The target is a WbqC family protein, and the binder is a nanobody of 114 residues. The site spans strands, loops and a helix end, combining nonpolar side chains, exposed backbone and charges of both signs.

Target sequence: MRVVILQPMYLPWIGYFGLIDIADVFVFYDDVQFVGSSWQQRNRIKISNGNWIWLTVPVMKKFGQKINEVKINNNKNWAKKHWKSIFYAYTRAPYFKDYSDVFEKFYKRRWEYIVDLNVTIIKEICKLLGLDSTKFIFSSQLNVEGKKTDRLINILNKIGADEYISGPGAKAYIEPEKFKKAGIKLYWFEFNHPVYPQLYGEFIPYLSIIDLLFNMGDRSLEVIREGEKNALKRDPRT

Starting nanobody: DVQLQESGGGLVQAGGSLRLSCAASGSLVKMFVAGWWRQAPGKEREFVARIFKSGTIHLADSVKGRFTISIDSAENTLALQMNRLKPEDTAVYYCFALDDDVYWGQGTQVTVSS

Computed backbone of the complex, before any changes:
């Protein structure tokens, strides 16, 4: 059983959905420390001048708070601004009309916690992509102790996993020998970012998933799966 | 909360067969995945077999061709048929199920004598 453990992110990039597609179980890592000015609260969209901008969800700042404790700062008019930016950026995309009502609803609803915003959007995007075979669980509901690699192993043991898939950015702190001792195969996800028709000139990789959805529509999953080809690299130490 | 209870363990000679059963208080066919793990004394817990809601079956290499997993939806039981048993199959066998939460049984002892 293949497992991914990853923080819920705002409008994640297409490789995030590649990870969801290849996992049997996807664990939202919602009870670890929130990292401000990260993918947990912001993502990038392409705009009419051929550049990109951040869409950043403002949060109530508290030192050391967990992701599932983070409140959105609704004293700022972020939802209207984000939707306006998305509308201007993508109204000319071939499939914007097909998805715009779904996304507009997210920005007309009030959100108190950032985890609820992020997870609701991620799950709706999975429906739009046709990703329906992956089970979602929250780490906060597992009552698992530990830190770093030890906590990952304890989660994986509790849910009966034998394969773990990690993004390559975690190589600095993951301890592969602990996975071997637990009888868990470790894989690195080296997503091969595909090129697809995109507005506004030269292709920009690593944008929000909505860039793909609005440009490719019902072919978006095909594009993601192209990036998944040969992406799993087994760590030789497991 | 779903509760899982294993039965059918015991002592058997090498080359023999046993059938383990796991009774569940909640619907097994609605679980995302259900399966069997085992633990021998002094060893780490080891995957044996699982069945996904989709009907996909995974078997550990050490039990392929010898063990079969199934769900009886009418009895709401998970079964593990174990044939051509070997001394290295000696372990406590645990039933497991996962959906929105994770459920483990208490285990049943299987002992294979040479």
């Amino acid at each position: 059983m293949r497992v991914v453990i990853l923080q819920p992110m705002y409008l994640p990039w297409i490789g995030y959905f590649g990870l969801i597609d290849i996992a049997d179980v996807f664990v939202f890592y919602d009870d670890v420390q929130f990292v401000g000015s990260s993918w947990q609260q912001r993502n990038r969209i392409k705009i009419s001048n051929g550049n990109w901008i951040w869409l950043t969800v403002p949060v109530m700042k508290k030192f050391g708070q967990k992701i599932n404790e983070v409140k959105i700062n609704n004293n700022k008019n972020w939802a209207k601004k984000h939707w306006k930016s998305i509308f201007y950026a993508y109204t000319r995309a071939p499939y914007f009309k097909d998805y715009s009502d779904v996304f507009e609803k997210f920005y007309k609803r009030r959100w108190e916690y950032i985890v609820d915003l992020n997870v609701t959007i991620i799950k709706e995007i999975c429906k739009l992509l046709g990703l329906d075979s992956t089970k979602f669980i929250f780490s906060s509901q597992l009552n698992v102790e530990g830190k770093k690699t030890d906590r990952l192993i304890n989660i994986l043991n509790k849910i009966g996993a034998d394969e773990y898939i990690s993004g390559p950015g975690a190589k600095a702190y993951i301890e592969p020998e602990k996975f071997k001792k637990a009888g868990i195969k470790l894989y690195w996800f080296e997503f091969n970012h595909p090129v697809y028709p995109q507005l506004y000139g030269e292709f920009i990789p690593y944008l929000s998933i909505i860039d793909l959805l609005f440009n490719m529509g019902d072919r978006s999953l095909e594009v993601i799966r192209e990036g998944e080809k040969n992406a799993l690299k087994r760590d030789p130490r497991t | 909360d779903v509760q899982l209870q294993e039965s059918g363990g015991g002592l058997v000679q090498a080359g023999g067969s046993l059938r383990l059963s796991c009774a569940a208080s909640g619907s097994l066919v609605k679980m995302f995945v259900a399966g069997w793990w085992r633990q021998a004394p002094g060893k780490e817990r080891e995957f044996v077999a699982r069945i996904f809601k989709s009907g996909t079956i995974h078997l550990a290499d050490s039990v392929k061709g010898r063990f079969t997993i199934s769900i009886d939806s009418a009895e709401n039981t998970l079964a593990l048929q174990m044939n051509r048993l070997k001394p290295e199959d000696t372990a406590v066998y645990y039933c497991f199920a996962l959906d929105d939460d994770v459920y483990w049984g208490q285990g049943t002892q299987v002992t294979v004598s040479s």

The structures and binding outcomes here all come from computation, not measurement. Numbering is sequential along each chain and follows no antibody scheme. Every swap is made in the nanobody, and each variant is compared with the parent, meaning the best design so far, which is replaced only when a variant improves on it.

Is it true that tryptophan in place of Arg50, with proline in place of Leu98, leaves predicted binding unaffected? Arg50 in CDR2 touches target Met1 and forms a salt bridge with target Asp162, while Leu98 in CDR3 rests against target Ile159.

Result: No, predicted binding drops sharply. No reliable pose emerges, and the effects of the two swaps cannot be separated.

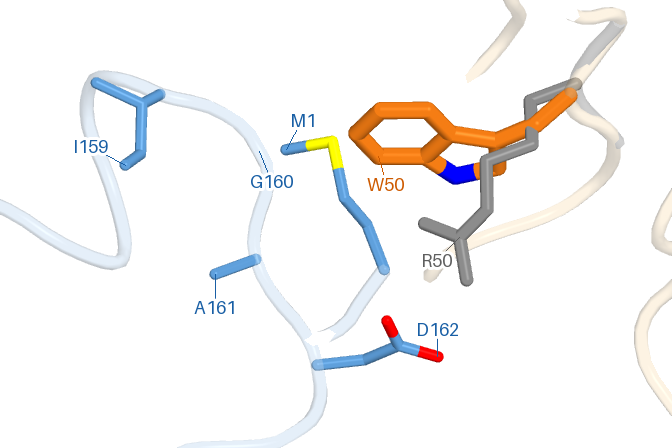
Tryptophan (orange) in place of Arg50 (gray), overlaid on the parent's pose, with target residues including Met1 and Asp162 in blue. Each close-up shows one of several predicted models, with close polar atoms joined by dashes; the text goes by what most predictions agree on, which may be fewer bonds.

Would you estimate that histidine in place of Asp99 improves, impairs or maintains binding? This CDR3 aspartate forms a salt bridge with target Lys135.

Result: It is predicted to impair binding severely, leaving no dependable pose. Histidine carries no negative charge, so it probably cannot hold the lysine as aspartate does.

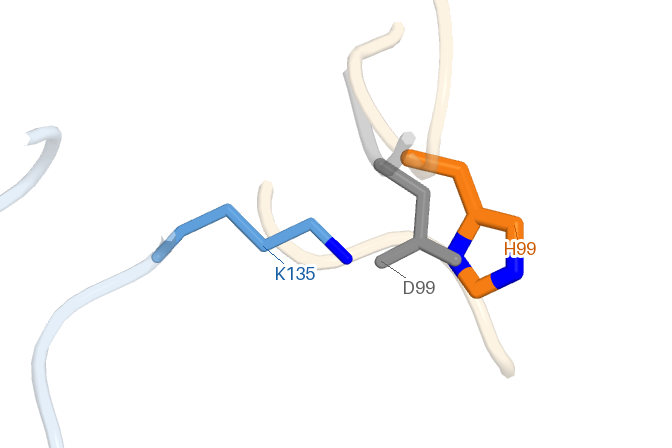
Histidine in place of Asp99, with target Lys135.

What's the binding verdict on threonine in place of Phe96 plus asparagine in place of Asp100? Within CDR3, Phe96 lies against target Ile159 and Gly160, and Asp100 pairs with target Lys135.

Result: Unfavorable, with far weaker predicted binding and an uncertain pose. Lost packing, lost charge or both could be responsible.

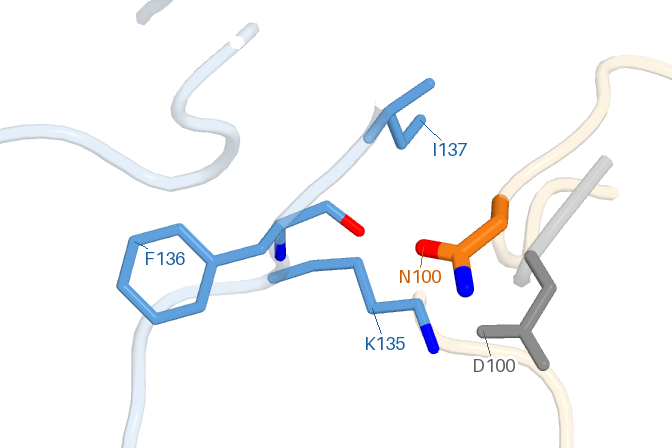
Asparagine in place of Asp100, overlaid on the parent's pose near target Lys135 and Ile137.

Weaker or stronger: the binder with histidine in place of Phe32? This CDR1 ring contacts target Asp24, Val25 and Lys135.

Result: Weaker, by prediction. Histidine still touches Lys135 and hydrogen-bonds to the backbone of Asp24, but loses Val25. The polar bond apparently does not make up for the nonpolar packing.

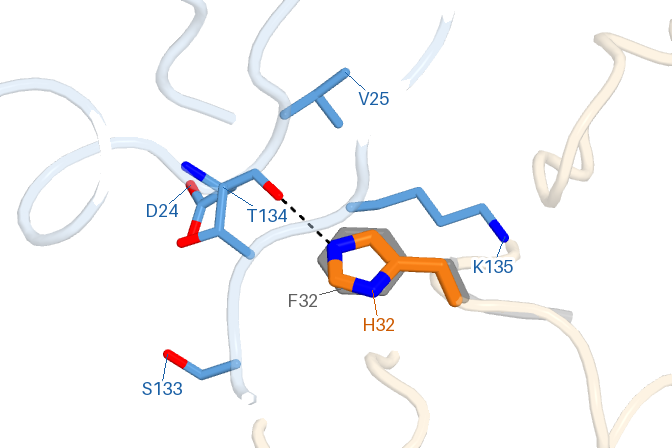
Histidine in place of Phe32, with target Asp24, Val25 and Lys135.

Is it true that arginine in place of Thr56, with glutamine in place of His58, leaves predicted binding unchanged? Neither original CDR2 residue touches the target consistently.

Result: No, predicted binding rises, and this variant becomes the parent. Arg56 forms a salt bridge with target Asp24, while Gln58 grazes target Met1. The new charge pair is a plausible cause, though this variant alone cannot assign the credit.

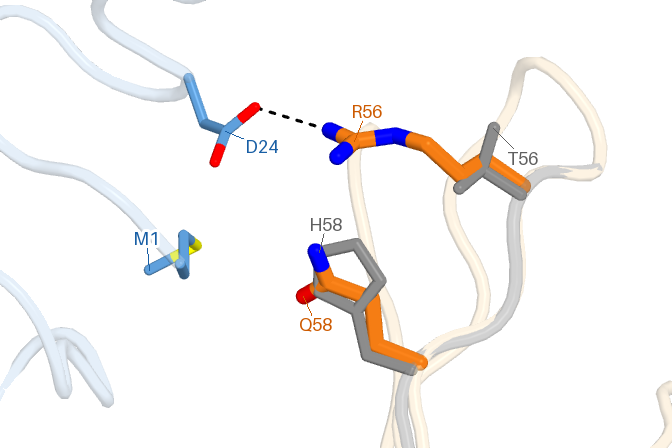
Arginine in place of Thr56 and glutamine in place of His58, with target Met1 and Asp24.

Would you expect asparagine in place of Gln58 to improve, impair or maintain binding? The glutamine only brushes target Met1.

Result: It is predicted to maintain binding, and the parent keeps Gln58. The shorter asparagine makes no lasting contact, suggesting that the light touch on Met1 matters little.

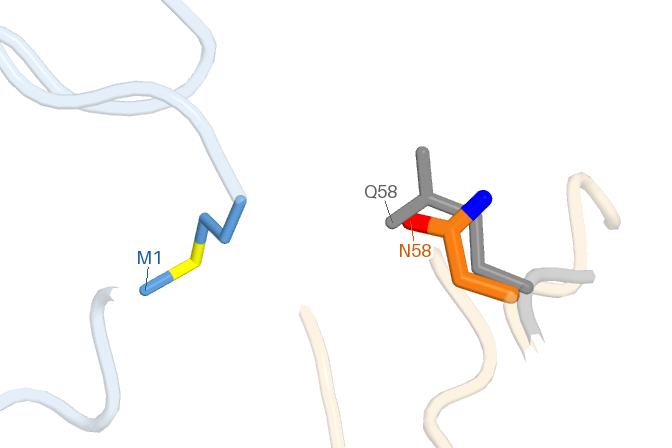
Asparagine in place of Gln58, with target Met1.

What's the verdict on glutamine in place of Asp99, a salt-bridge partner of target Lys135?

Result: Unfavorable, with weaker predicted binding. Glutamine only skims target Lys135 and Ile137. The loss is smaller than with histidine, but both point to a need for negative charge here.

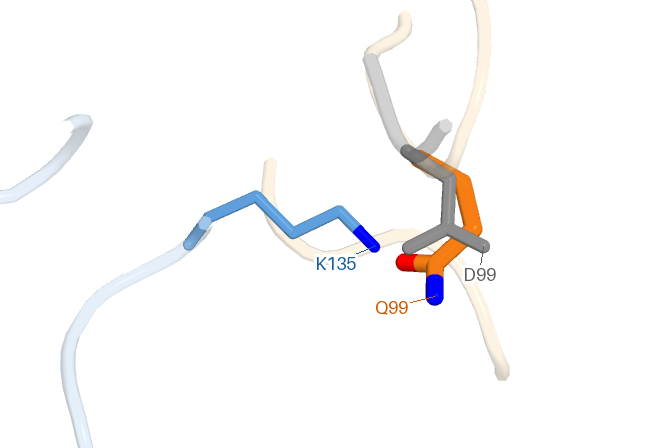
Glutamine in place of Asp99, with target Lys135.

Weaker or stronger: the binder with tyrosine in place of Asp100, the other acid paired with target Lys135?

Result: Far weaker in the prediction, with no settled pose. Tyrosine removes the charge and adds bulk, and either could disturb the interface.

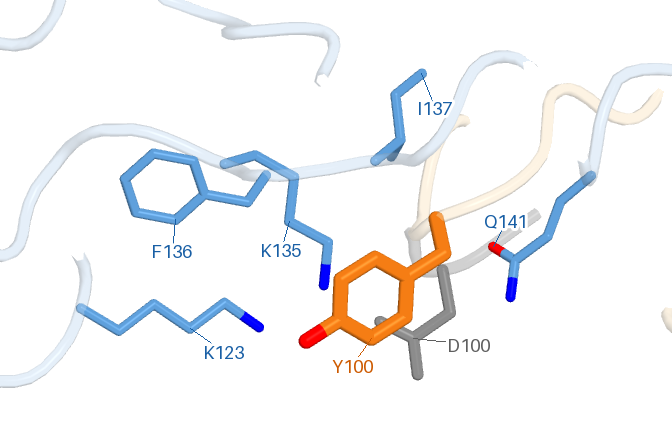
Tyrosine in place of Asp100, overlaid on the parent's pose near target Lys135, Phe136 and Ile137.

Is it true that asparagine in place of Arg56, which pairs with target Asp24, leaves predicted binding unaffected?

Result: No, predicted binding falls steeply. Asparagine finds no steady partner. Elsewhere, binder Phe52 loses target Asp24, and binder Leu98 shifts from target Ile159 to Met1. The long, positive arginine seems to help seat the whole nanobody.

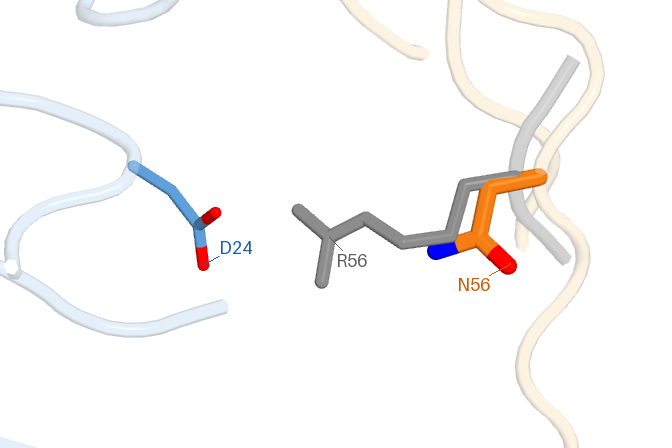
Asparagine in place of Arg56, with target Asp24.

In your estimate, does isoleucine in place of Leu98 improve, impair or maintain binding? The leucine sits against target Ile159.

Result: It greatly impairs predicted binding, and the pose becomes unreliable. Isoleucine is similarly nonpolar but branches nearer the backbone, so shape probably matters.

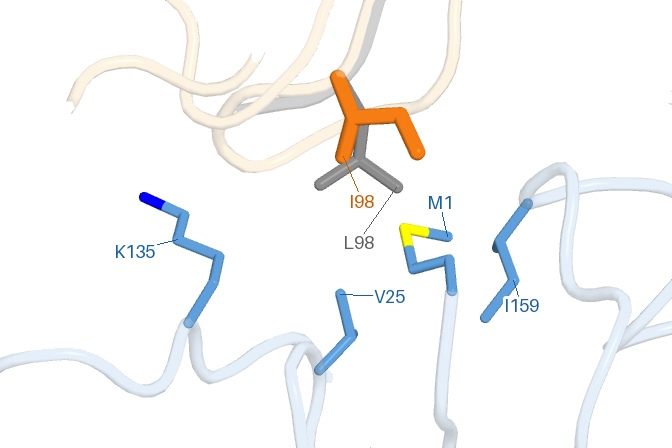
Isoleucine in place of Leu98, overlaid on the parent's pose near target Val25 and Ile159.

What's the binding verdict on threonine in place of Leu98, at that same contact with target Ile159?

Result: Unfavorable, with much weaker predicted binding and no trustworthy pose. Threonine branches early like isoleucine and is also shorter and polar, so it likely cannot reproduce leucine's fit.

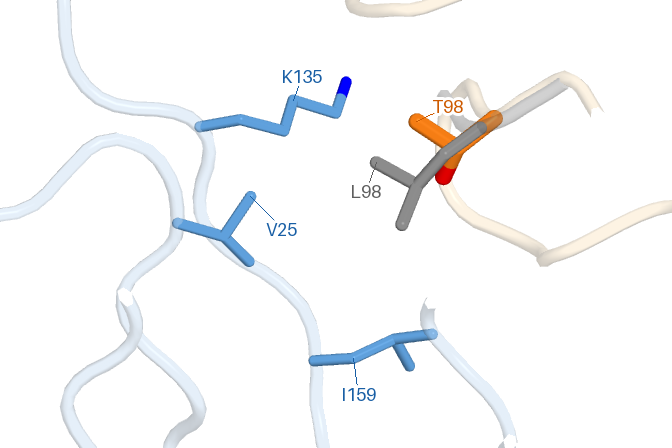
Threonine in place of Leu98, overlaid on the parent's pose near target Val25 and Ile159.

Weaker or stronger: the binder with lysine in place of Arg50 and threonine in place of Val102? Arg50 touches target Met1 and pairs with target Asp162, while Val102 in CDR3 leans on target Lys158.

Result: Far weaker, as modelled, with no clear pose. Keeping a positive charge at position 50 does not protect this variant, but either swap could be at fault.

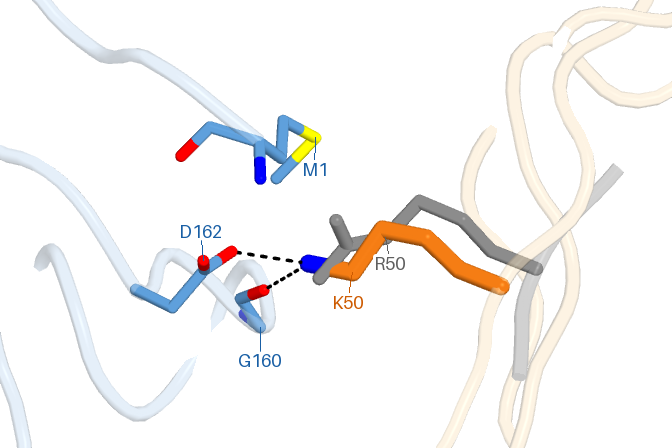
Lysine in place of Arg50, with target Met1, Gly160 and Asp162.

Is it true that isoleucine in place of Arg56, with asparagine in place of Gln58, leaves predicted binding as it is? Arg56 bridges to target Asp24, and Gln58 lightly touches target Met1.

Result: No, predicted binding drops greatly. Neither new residue keeps a target contact. Since asparagine at 58 makes little difference alone, the lost arginine is the likelier cause.

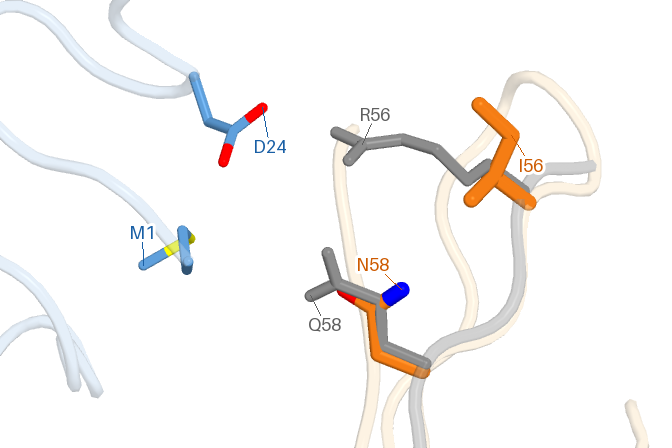
Isoleucine in place of Arg56 and asparagine in place of Gln58, with target Met1 and Asp24.

Would you estimate that tyrosine in place of Arg50 improves, impairs or maintains binding? The arginine lies against target Met1 and forms a salt bridge with target Asp162.

Result: It is predicted to improve binding and is carried forward. Tyr50 packs against Met1 and Asp162, and hydrogen-bonds to the target backbone at Gly160 and Asp162 and to the Asp162 side chain. Binder Val33 now touches target Met1, binder Phe47 meets target Asp162, and binder Trp37 hydrogen-bonds to the backbone of target Gly160. Together these appear to outweigh the salt bridge.

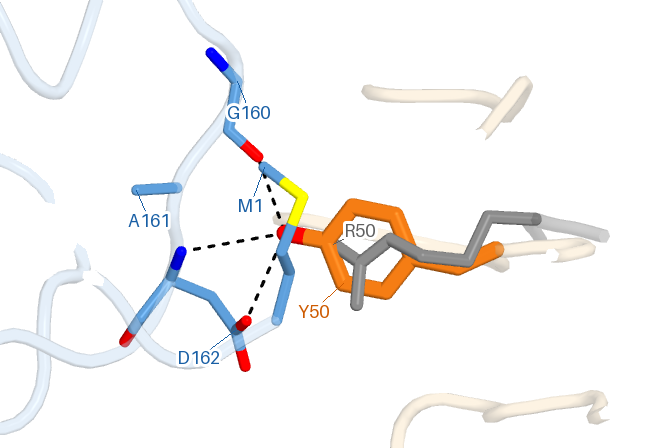
Tyrosine in place of Arg50, with target Met1, Gly160 and Asp162.

What's the verdict on isoleucine in place of Phe96, whose ring now rests on target Gly160?

Result: Favorable, with stronger predicted binding, making this the new parent. Ile96 only grazes target Ile159 and Gly160, which hardly explains the gain. Binder Gln58 gains a hydrogen bond to target Asp162, and binder Leu98 reaches target Ile137. The binder gives up the recent Val33 contact, the Trp37 hydrogen bond and Tyr50's bond to the backbone of target Asp162. The smaller side chain may let the interface resettle.

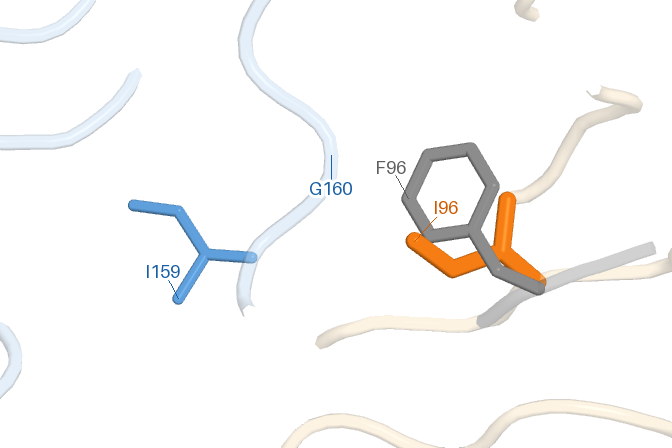
Isoleucine in place of Phe96, with target Ile159 and Gly160.

Weaker or stronger: the binder with leucine in place of Asp100, which still pairs with target Lys135?

Result: Much weaker, by prediction, without a reliable pose. Leucine roughly shares aspartate's shape but is nonpolar, which suggests that the carboxylate is what counts.

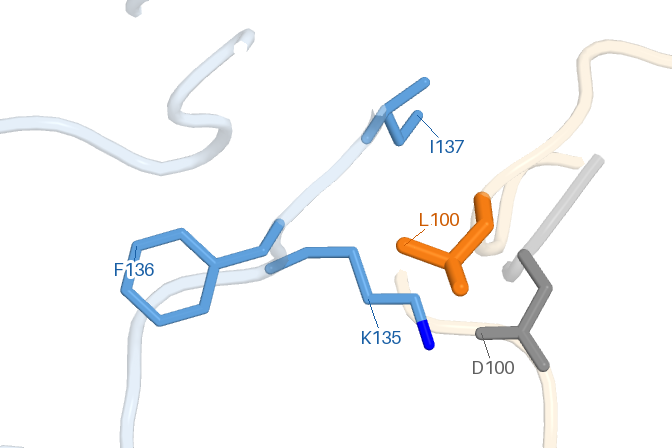
Leucine in place of Asp100, overlaid on the parent's pose near target Lys135 and Ile137.

Is it true that lysine in place of Phe52, with isoleucine in place of Asp100, leaves predicted binding unaffected? Phe52 in CDR2 covers target Met1 and Asp24, and Asp100 bridges to target Lys135.

Result: No, predicted binding falls sharply and the pose is uncertain. Losing Asp100 could account for this alone, so the effect of the new lysine remains unknown.

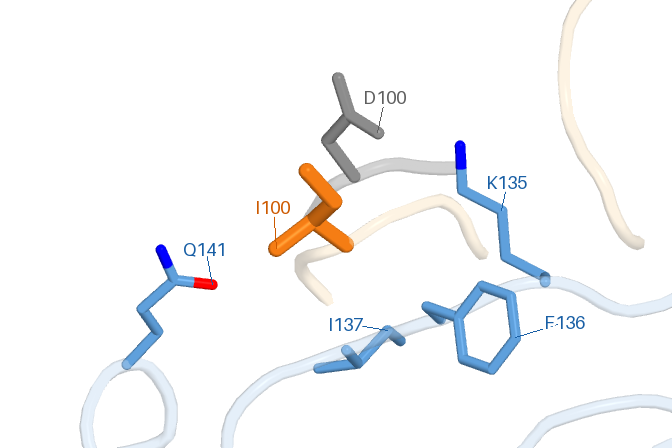
Isoleucine in place of Asp100, overlaid on the parent's pose near target Lys135 and Ile137.

The best design overall carries tyrosine in place of Arg50, arginine in place of Thr56, glutamine in place of His58 and isoleucine in place of Phe96. It is predicted to bind far better than the starting nanobody, with a confidently modelled interface.

Final sequence: DVQLQESGGGLVQAGGSLRLSCAASGSLVKMFVAGWWRQAPGKEREFVAYIFKSGRIQLADSVKGRFTISIDSAENTLALQMNRLKPEDTAVYYCIALDDDVYWGQGTQVTVSS

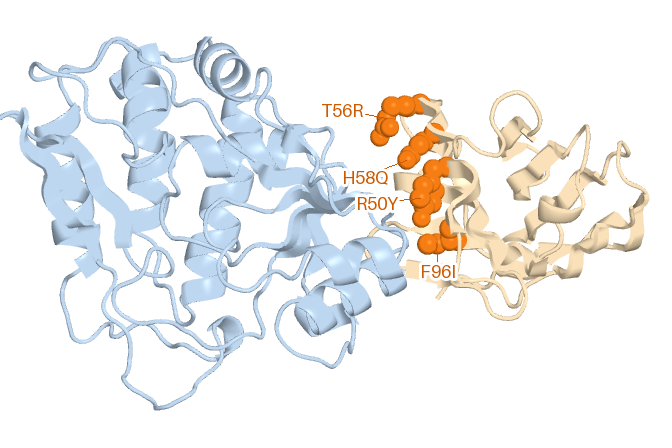
The final complex, with the target pale blue, the binder pale orange and side chains that differ from the start as orange spheres.

The predictions favor a binder that complements two target charges, with aspartates at 99 and 100 facing Lys135 and arginine at 56 facing Asp24. They also favor nonpolar packing, from binder Phe32 near target Val25 and binder Leu98 against target Ile137 and Ile159. Position 50 does better with tyrosine, which combines packing on target Met1 with a hydrogen bond to the backbone of target Gly160, and position 96 does better with isoleucine than phenylalanine.

In the final model, binder Gln58 hydrogen-bonds to target Met1 and Asp162, although asparagine serves about as well in an earlier parent. Binder Phe52, Val102 and the framework residues Trp37, Arg45, Phe47 and Trp104 also contact the target, but none is tested alone. The swaps to avoid, by these predictions, are those that neutralize positions 56, 99 or 100, put histidine at 32, or give position 98 a side chain that branches next to the backbone.